Q: What chemical problem does this site pose?

A: The target is an Hpt domain-containing protein from Hoeflea, and the sequence may be just one domain of it. The site is mostly helical and mixes lysine, arginine and glutamate with leucine and valine. A binder has to cover hydrocarbon while leaving the charges with partners or water. Every structure and outcome here is a prediction, and none is a measurement.

Q: The target sequence is: MASYTPNASASQELPQAALDRIAELRRLFIERSDANLLQIRKLLELREVSGGSREKDGELIKLAHSLAGASALFGFPAQGEAAFNAETLLRSPGYSEAEFARVFRDLIGRLSALN
The starting nanobody is: QVQLQESGGGLVQAGGSLRLSCAASERTFKNYAVGWFRQGPGKEREFAAAILSSDDSTYYADSVKGRFTISRDNDKNTVYLQMNSLKPDDTAVYYCAAVEPTSLGGFLFLNREPYWGQGTQVTVSS

Modelled complex:
């Protein structure tokens, strides 16, 4: 569909194909949020049952990093901020278990709200 | 409150196999994440294997990966640890631990103590 609309400001005019692509990527992000939630819950459960082992924190860091980037790009700033906070926490050597729970509770809650 | 009892320990030669069992007192045991830990002579207790409550996904410490297999029989309220290719370094008291279920599948895991069994001795001779 080739359309031109001069009513929008020049700084906000995007080709319709780009807008369609962004909308598709947003839908895919929402569809994947259940899988992301499942993975987060599994890694958190593993951490708990292993006595707080940080051996698999690298997987949580990679997931949080990816979510932060994708969420911000596709227009989910709340999810992106929660994911960034989780990544930042995991890279910190001195976080408390209470802070860990609060940060991941927030992340899970915001991801759950997408469905 | 769940009570756990390990069994199946004993003396075995290097290269041999043993199957440990962790039997639970409650039918809701299927909803618990279960882990096996071990404590060798003069060492701190260390994680060995886990099976998660959500989908029975399994995880292993690098030192046992490929040799140990954790599994679950929900009809018997029992979790098993199949130990193959045993080495003298596997000598330890083996404990099972269960983590109580939460509304968020372990999300509220802070400050929850696992339920522990009494342990079963595994001794691997050279």
């Amino acid at each position: 569909m080739a359309s031109y609309t001069p009513n929008a400001s020049a700084s906000q005019e995007l080709p319709q194909a780009a807008l369609d692509r962004i909308a598709e990527l947003r839908r895919l992000f929402i569809e994947r949020s259940d899988a992301n939630l499942l993975q987060i819950r599994k890694l958190l459960e593993l951490r708990e049952v292993s006595g707080g082992s940080r051996e698999k924190d690298g997987e949580l860091i990679k997931l949080a990093h990816s979510l932060a980037g994708a969420s911000a790009l596709f227009g989910f700033p709340a999810q992106g901020e929660a994911a960034f906070n989780a990544e930042t926490l995991l890279r910190s050597p001195g976080y408390s278990e209470a802070e860990f729970a609060r940060v991941f509770r927030d992340l899970i809650g915001r991801l759950s709200a997408l469905n | 409150q769940v009570q756990l009892q390990e069994s199946g320990g004993g003396l075995v030669q290097a290269g041999g196999s043993l199957r440990l069992s962790c039997a639970a007192s409650e039918r809701t045991f299927k909803n618990y994440a279960v882990g096996w830990f071990r404590q060798g002579p003069g060492k701190e207790r260390e994680f060995a294997a886990a099976i998660l409550s959500s989908d029975d996904s399994t995880y292993y410490a690098d030192s046992v990966k490929g040799r140990f297999t954790i599994s679950r029989d929900n009809d018997k309220n029992t979790v098993y640890l199949q130990m193959n290719s045993l080495k003298p370094d596997d000598t330890a008291v083996y404990y099972c631990a269960a983590v109580e279920p939460t509304s968020l599948g372990g999300f509220l895991f802070l400050n929850r103590e696992p339920y522990w069994g009494q342990g079963t001795q595994v001794t691997v001779s050279s």
How do they meet?

A: With residues numbered sequentially rather than by an antibody scheme, the binder's CDR2 lies against target K42, E45 and L46. CDR1 and the framework cover target V49 and S50, while CDR3 reaches L44, E48 and R105. Each round is compared with the parent, the best design so far.

Q: What does L52P do in CDR2?

A: It scores below the parent. Binder L52 rests against target K42, E45 and L46, whereas the variant has no reliable pose. Proline probably gives up that nonpolar coverage and constrains the backbone too.

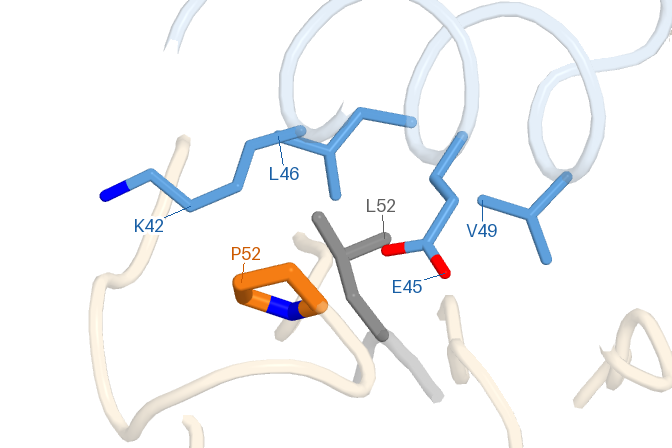
L52P beside target K42, E45, L46 and V49, with the old side chain gray, the new one orange and target residues blue. Here and below, any dashes link polar atoms that lie close in one sampled model; a bond that most other predictions lack is treated as absent in the text.

Q: And A33H in CDR1?

A: The modelled interaction gets weaker. Binder A33 sits against target E45 and V49. The histidine variant cannot be placed with confidence, but a ring may be too large for a spot that suits a methyl group.

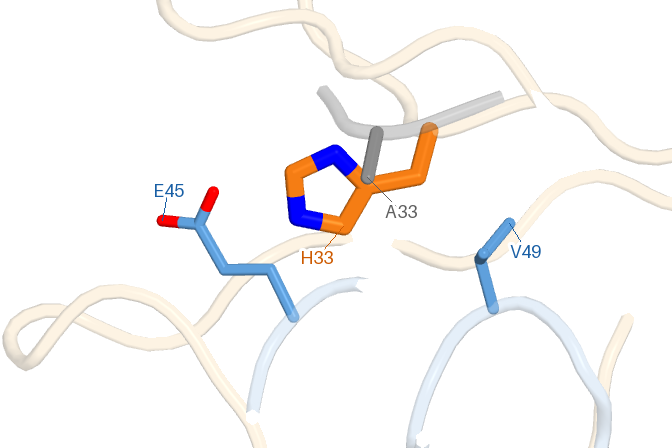
A33H with target E45 and V49.

Q: What about L104T in CDR3?

A: Predicted affinity is about the same, so the parent stays. Binder L104 only grazes target R41, and threonine makes no consistent contact, suggesting there is little to lose.

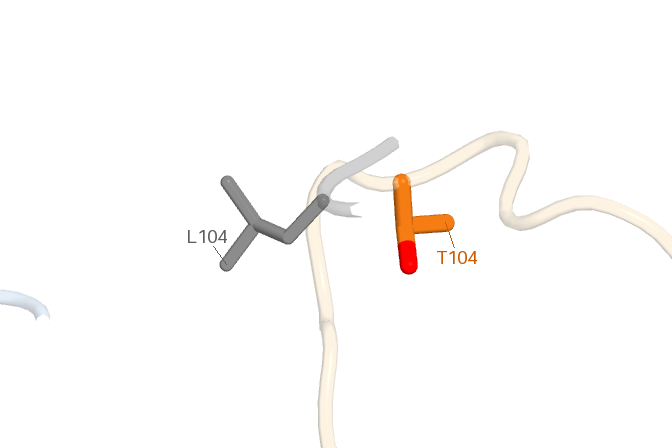
L104T, with the old binder laid onto the new pose and no target residue close enough to draw.

Q: How does V99L fare, also in CDR3?

A: It scores level with the parent and is not kept. Binder V99 touches target E48 and V49. Leucine is similarly nonpolar, but its pose is uncertain, so whether it preserves those contacts is unknown.

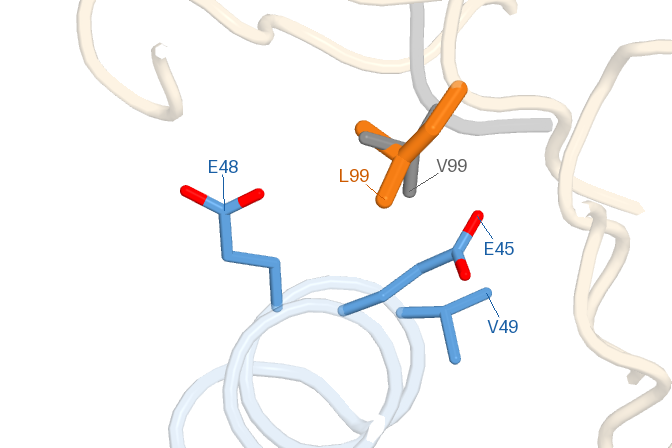
V99L near target E45, E48 and V49.

Q: What happens with S57P+L104K?

A: The pair is expected to hurt. Binder S57 in CDR2 hydrogen-bonds to target K42, while L104 hardly meets R41. Proline lacks serine's hydroxyl, which could matter, but there is no dependable pose and neither mutation is tested alone.

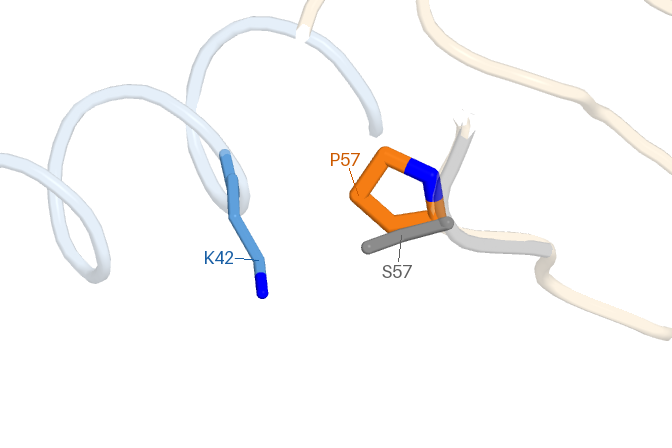
S57P near target K42, with the variant laid onto the earlier design's pose.

Q: What does S54L do in CDR2?

A: Predicted affinity is higher, and this becomes the parent. Binder S54 just brushes target K42 and E45. Leucine lies against R41 and K42, with a backbone hydrogen bond to E45, and binder F107 gains contact with target L44. Arginine and lysine have long hydrocarbon stems, which leucine can plausibly cover while their charged tips stay exposed.

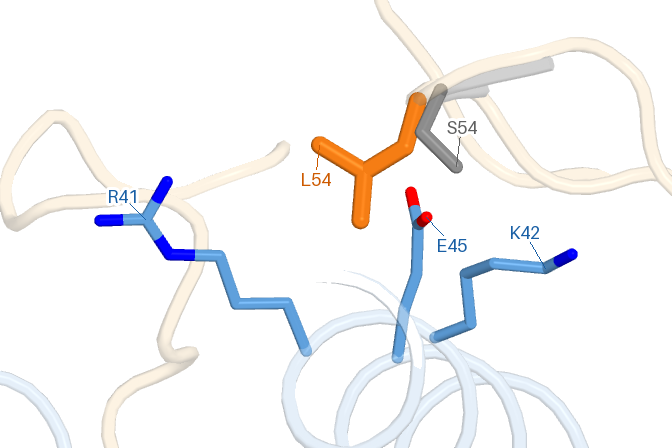
S54L with target R41, K42 and E45.

Q: And S57F?

A: It scores far below the parent. Phenylalanine cannot make the hydrogen bond from binder S57 to target K42, and its bulk may crowd the lysine. Both explanations are inferences, as no trustworthy pose emerges.

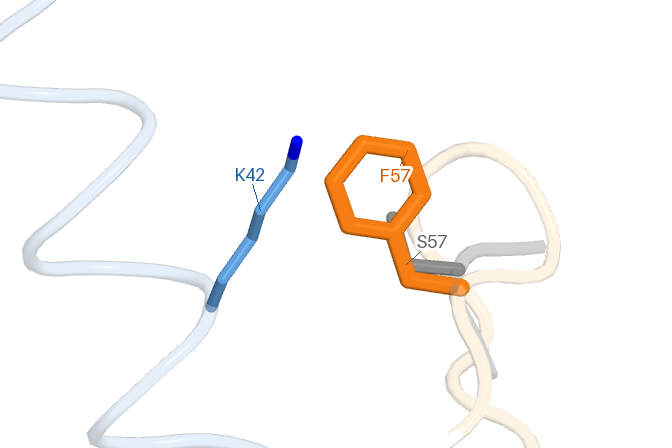
S57F beside target K42.

Q: What about A33D?

A: The predicted effect is strongly negative. The variant's placement is unresolved, but where binder A33 meets target E45 and V49, aspartate would put a negative charge beside a carboxylate and a nonpolar group. Together with histidine, it suggests a need for something small and nonpolar.

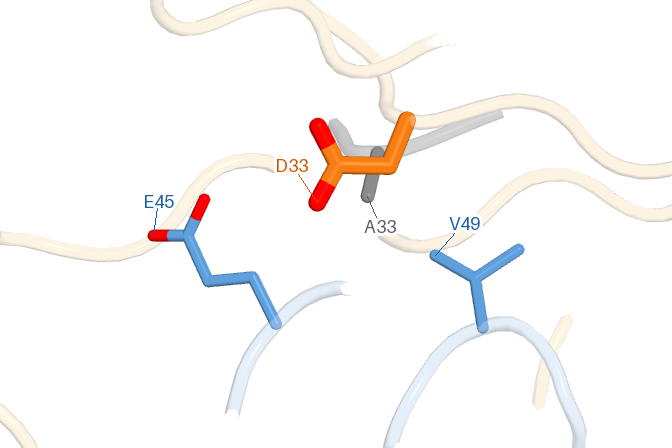
A33D beside target E45 and V49.

Q: How does L104R turn out?

A: It scores above the parent and is carried forward. Neither leucine nor arginine holds a steady target contact here, and binder F107 loses its contact with target L44. The contacts do not explain the gain.

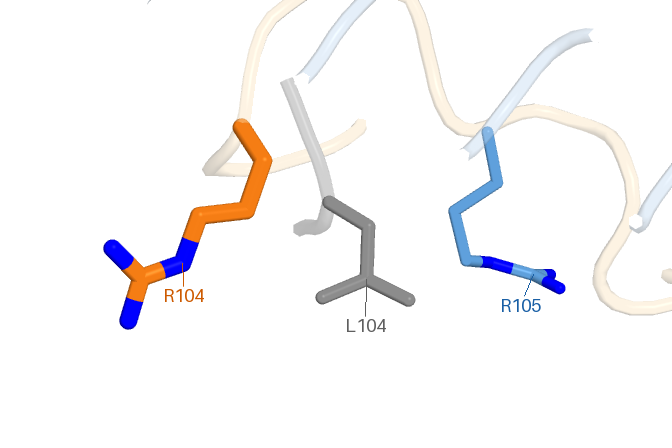
L104R with target R105.

Q: What follows from L54N?

A: The modelled interaction gets much weaker. Binder L54 covers target R41 and K42 and bonds to E45 through its backbone, while asparagine yields no convincing pose. A polar amide is probably a poor match for those hydrocarbon stems.

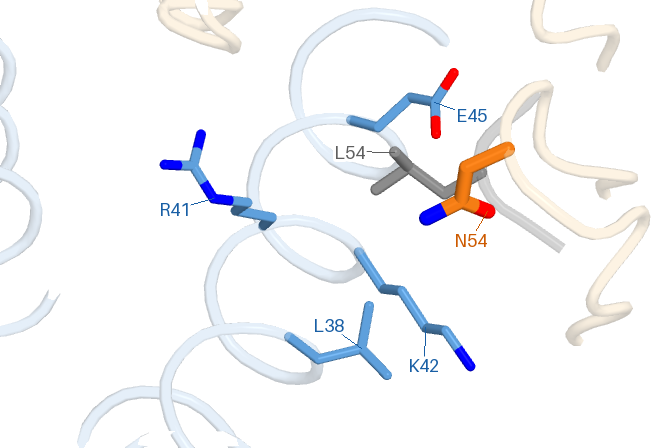
L54N among target L38, R41, K42 and E45.

Q: What about V34L+L52F+R104N, one in each CDR?

A: Predicted affinity is far lower. In the parent, binder V34 skims target V49, L52 contacts K42, E45 and L46, and R104 has no regular partner. Larger side chains might crowd the interface, but the pose is uncertain and the loss cannot be assigned to one mutation.

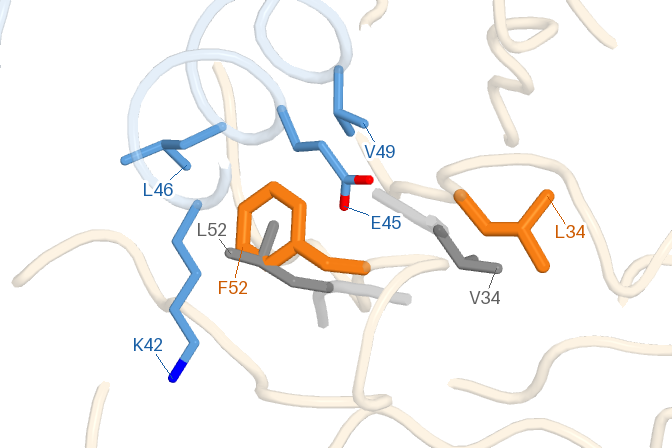
L52F and V34L with target K42, E45, L46 and V49.

Q: And G35R in CDR1?

A: It is expected to hurt considerably. Binder G35 is just within reach of target V49. The arginine variant has no settled pose, perhaps because a long, charged side chain finds no room where glycine has none at all.

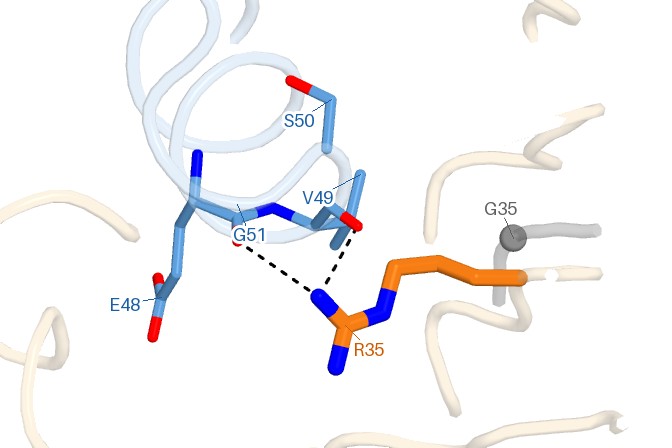
G35R near target E48, V49, S50 and G51.

Q: What does S103L+L108V do in CDR3?

A: The modelled interaction gets stronger, giving a new parent. Binder S103 has no lasting contact, whereas leucine meets target R41. Binder L108 lies on target E45 and E48 in this parent, while valine lies on R105 and I108.

Binder L110 also gains target L44 and F104, binder N111 hydrogen-bonds to the backbone of target E97, and binder F107 leaves target I108. The loop seems to resettle with better nonpolar pairing, though neither mutation can be credited alone.

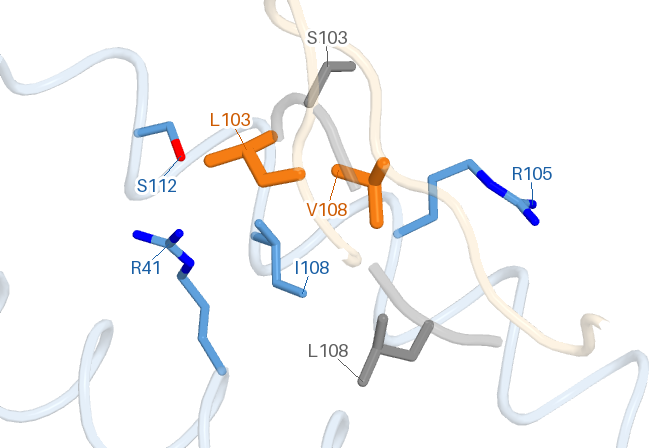
L108V and S103L with target R41, R105, I108 and S112, with the old binder laid onto the new pose.

Q: What about R112T, further along CDR3?

A: The predicted effect is negative. Binder R112 forms a salt bridge with target E48, while the short, neutral threonine keeps no stable contact. Binder L110 also loses target F104, so the charge pair may help position the loop.

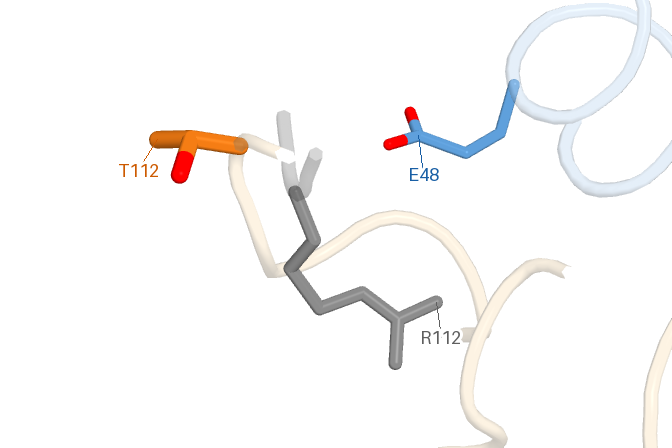
R112T with target E48.

Q: How does L54T fare?

A: It scores below the parent. Binder T54 retains the contact with target K42 and the backbone hydrogen bond to E45, but loses leucine's contact with R41. Serine, asparagine and threonine all trail leucine, which points to nonpolar reach as the useful property.

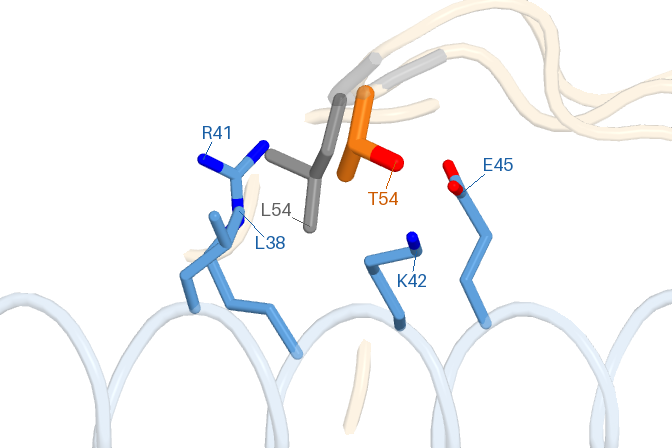
L54T among target L38, R41, K42 and E45.

Q: What happens with N31D+D55E+V99T?

A: The set is expected to help, and all three are kept. Binder position 31 in CDR1 has no persistent contact either way. Binder E55 preserves aspartate's packing and salt bridge with target K42, and T99 touches target E48 and V49 as valine does.

Nearby, binder F47 moves from target S50 to L46, L54 trades its backbone bond to target E45 for packing, S57 gains packing on target K42, and A33 loses target V49. A subtle reseating may be responsible, but the contacts single out no cause.

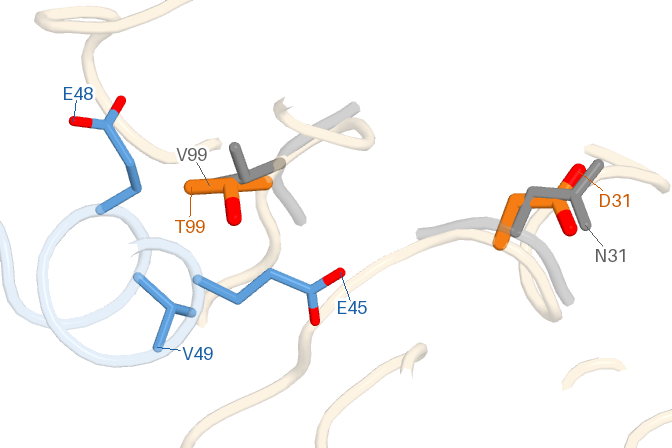
V99T and N31D with target E45, E48 and V49.

Q: And L103F?

A: Predicted affinity is higher, and the mutation is kept. Binder L103 contacts only target R41, whereas phenylalanine spans R41, L44 and E45. Its broad ring plausibly covers the leucine and both charged stems at once. Binder Y59 gains target L43, although binder T102 loses target E45 and binder L110 loses target L44.

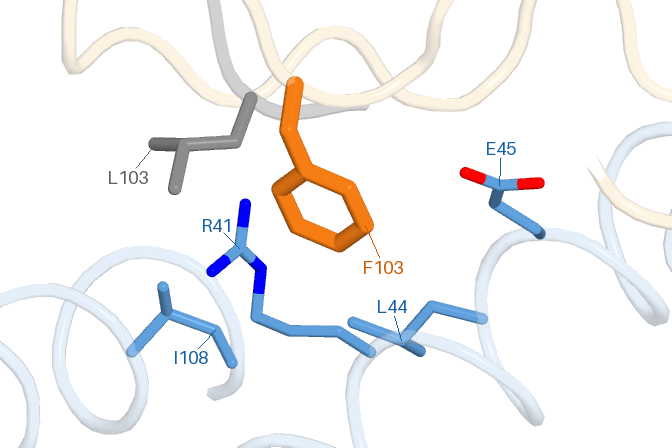
L103F with target R41, L44, E45 and I108.

Q: Which design is best overall?

A: The parent from that round, carrying N31D+S54L+D55E+V99T+S103F+L104R+L108V. It scores far above the start, and its interface is predicted with confidence.

Its sequence is: QVQLQESGGGLVQAGGSLRLSCAASERTFKDYAVGWFRQGPGKEREFAAAILSLEDSTYYADSVKGRFTISRDNDKNTVYLQMNSLKPDDTAVYYCAATEPTFRGGFVFLNREPYWGQGTQVTVSS

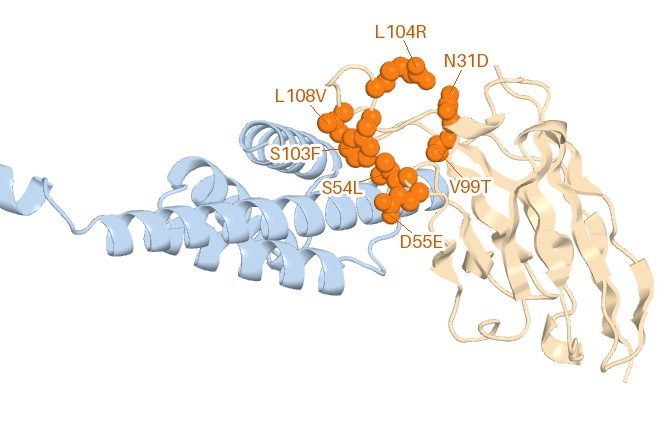
The final complex, with the target pale blue, the binder pale orange and side chains that differ from the start as orange spheres.

Q: What does this target want from a binder?

A: The predictions favor nonpolar cover over target R41 through L46, including the stems of its charged residues. Binder L52, L54 and F103 supply it, with the clearest support for leucine at 54 and phenylalanine at 103. Binder Y59 and F47 add aromatic contact with target L46, and binder V108 meets target R105 and I108, though their separate contributions are untested.

They also favor polar partners for the charges: an acid at binder 55 and serine at 57 for target K42, and serine at 53 for target E45. Arginine is preferred to threonine at binder 112, although its link to target E48 in the final model is a backbone hydrogen bond. Arginine at binder 104 is favored for reasons the contacts leave unclear.

Near target V49, the predictions favor keeping binder A33 and G35 small and uncharged. They weigh against proline at binder 52, short polar side chains at 54, and replacing the hydroxyl at 57 with a bulky ring.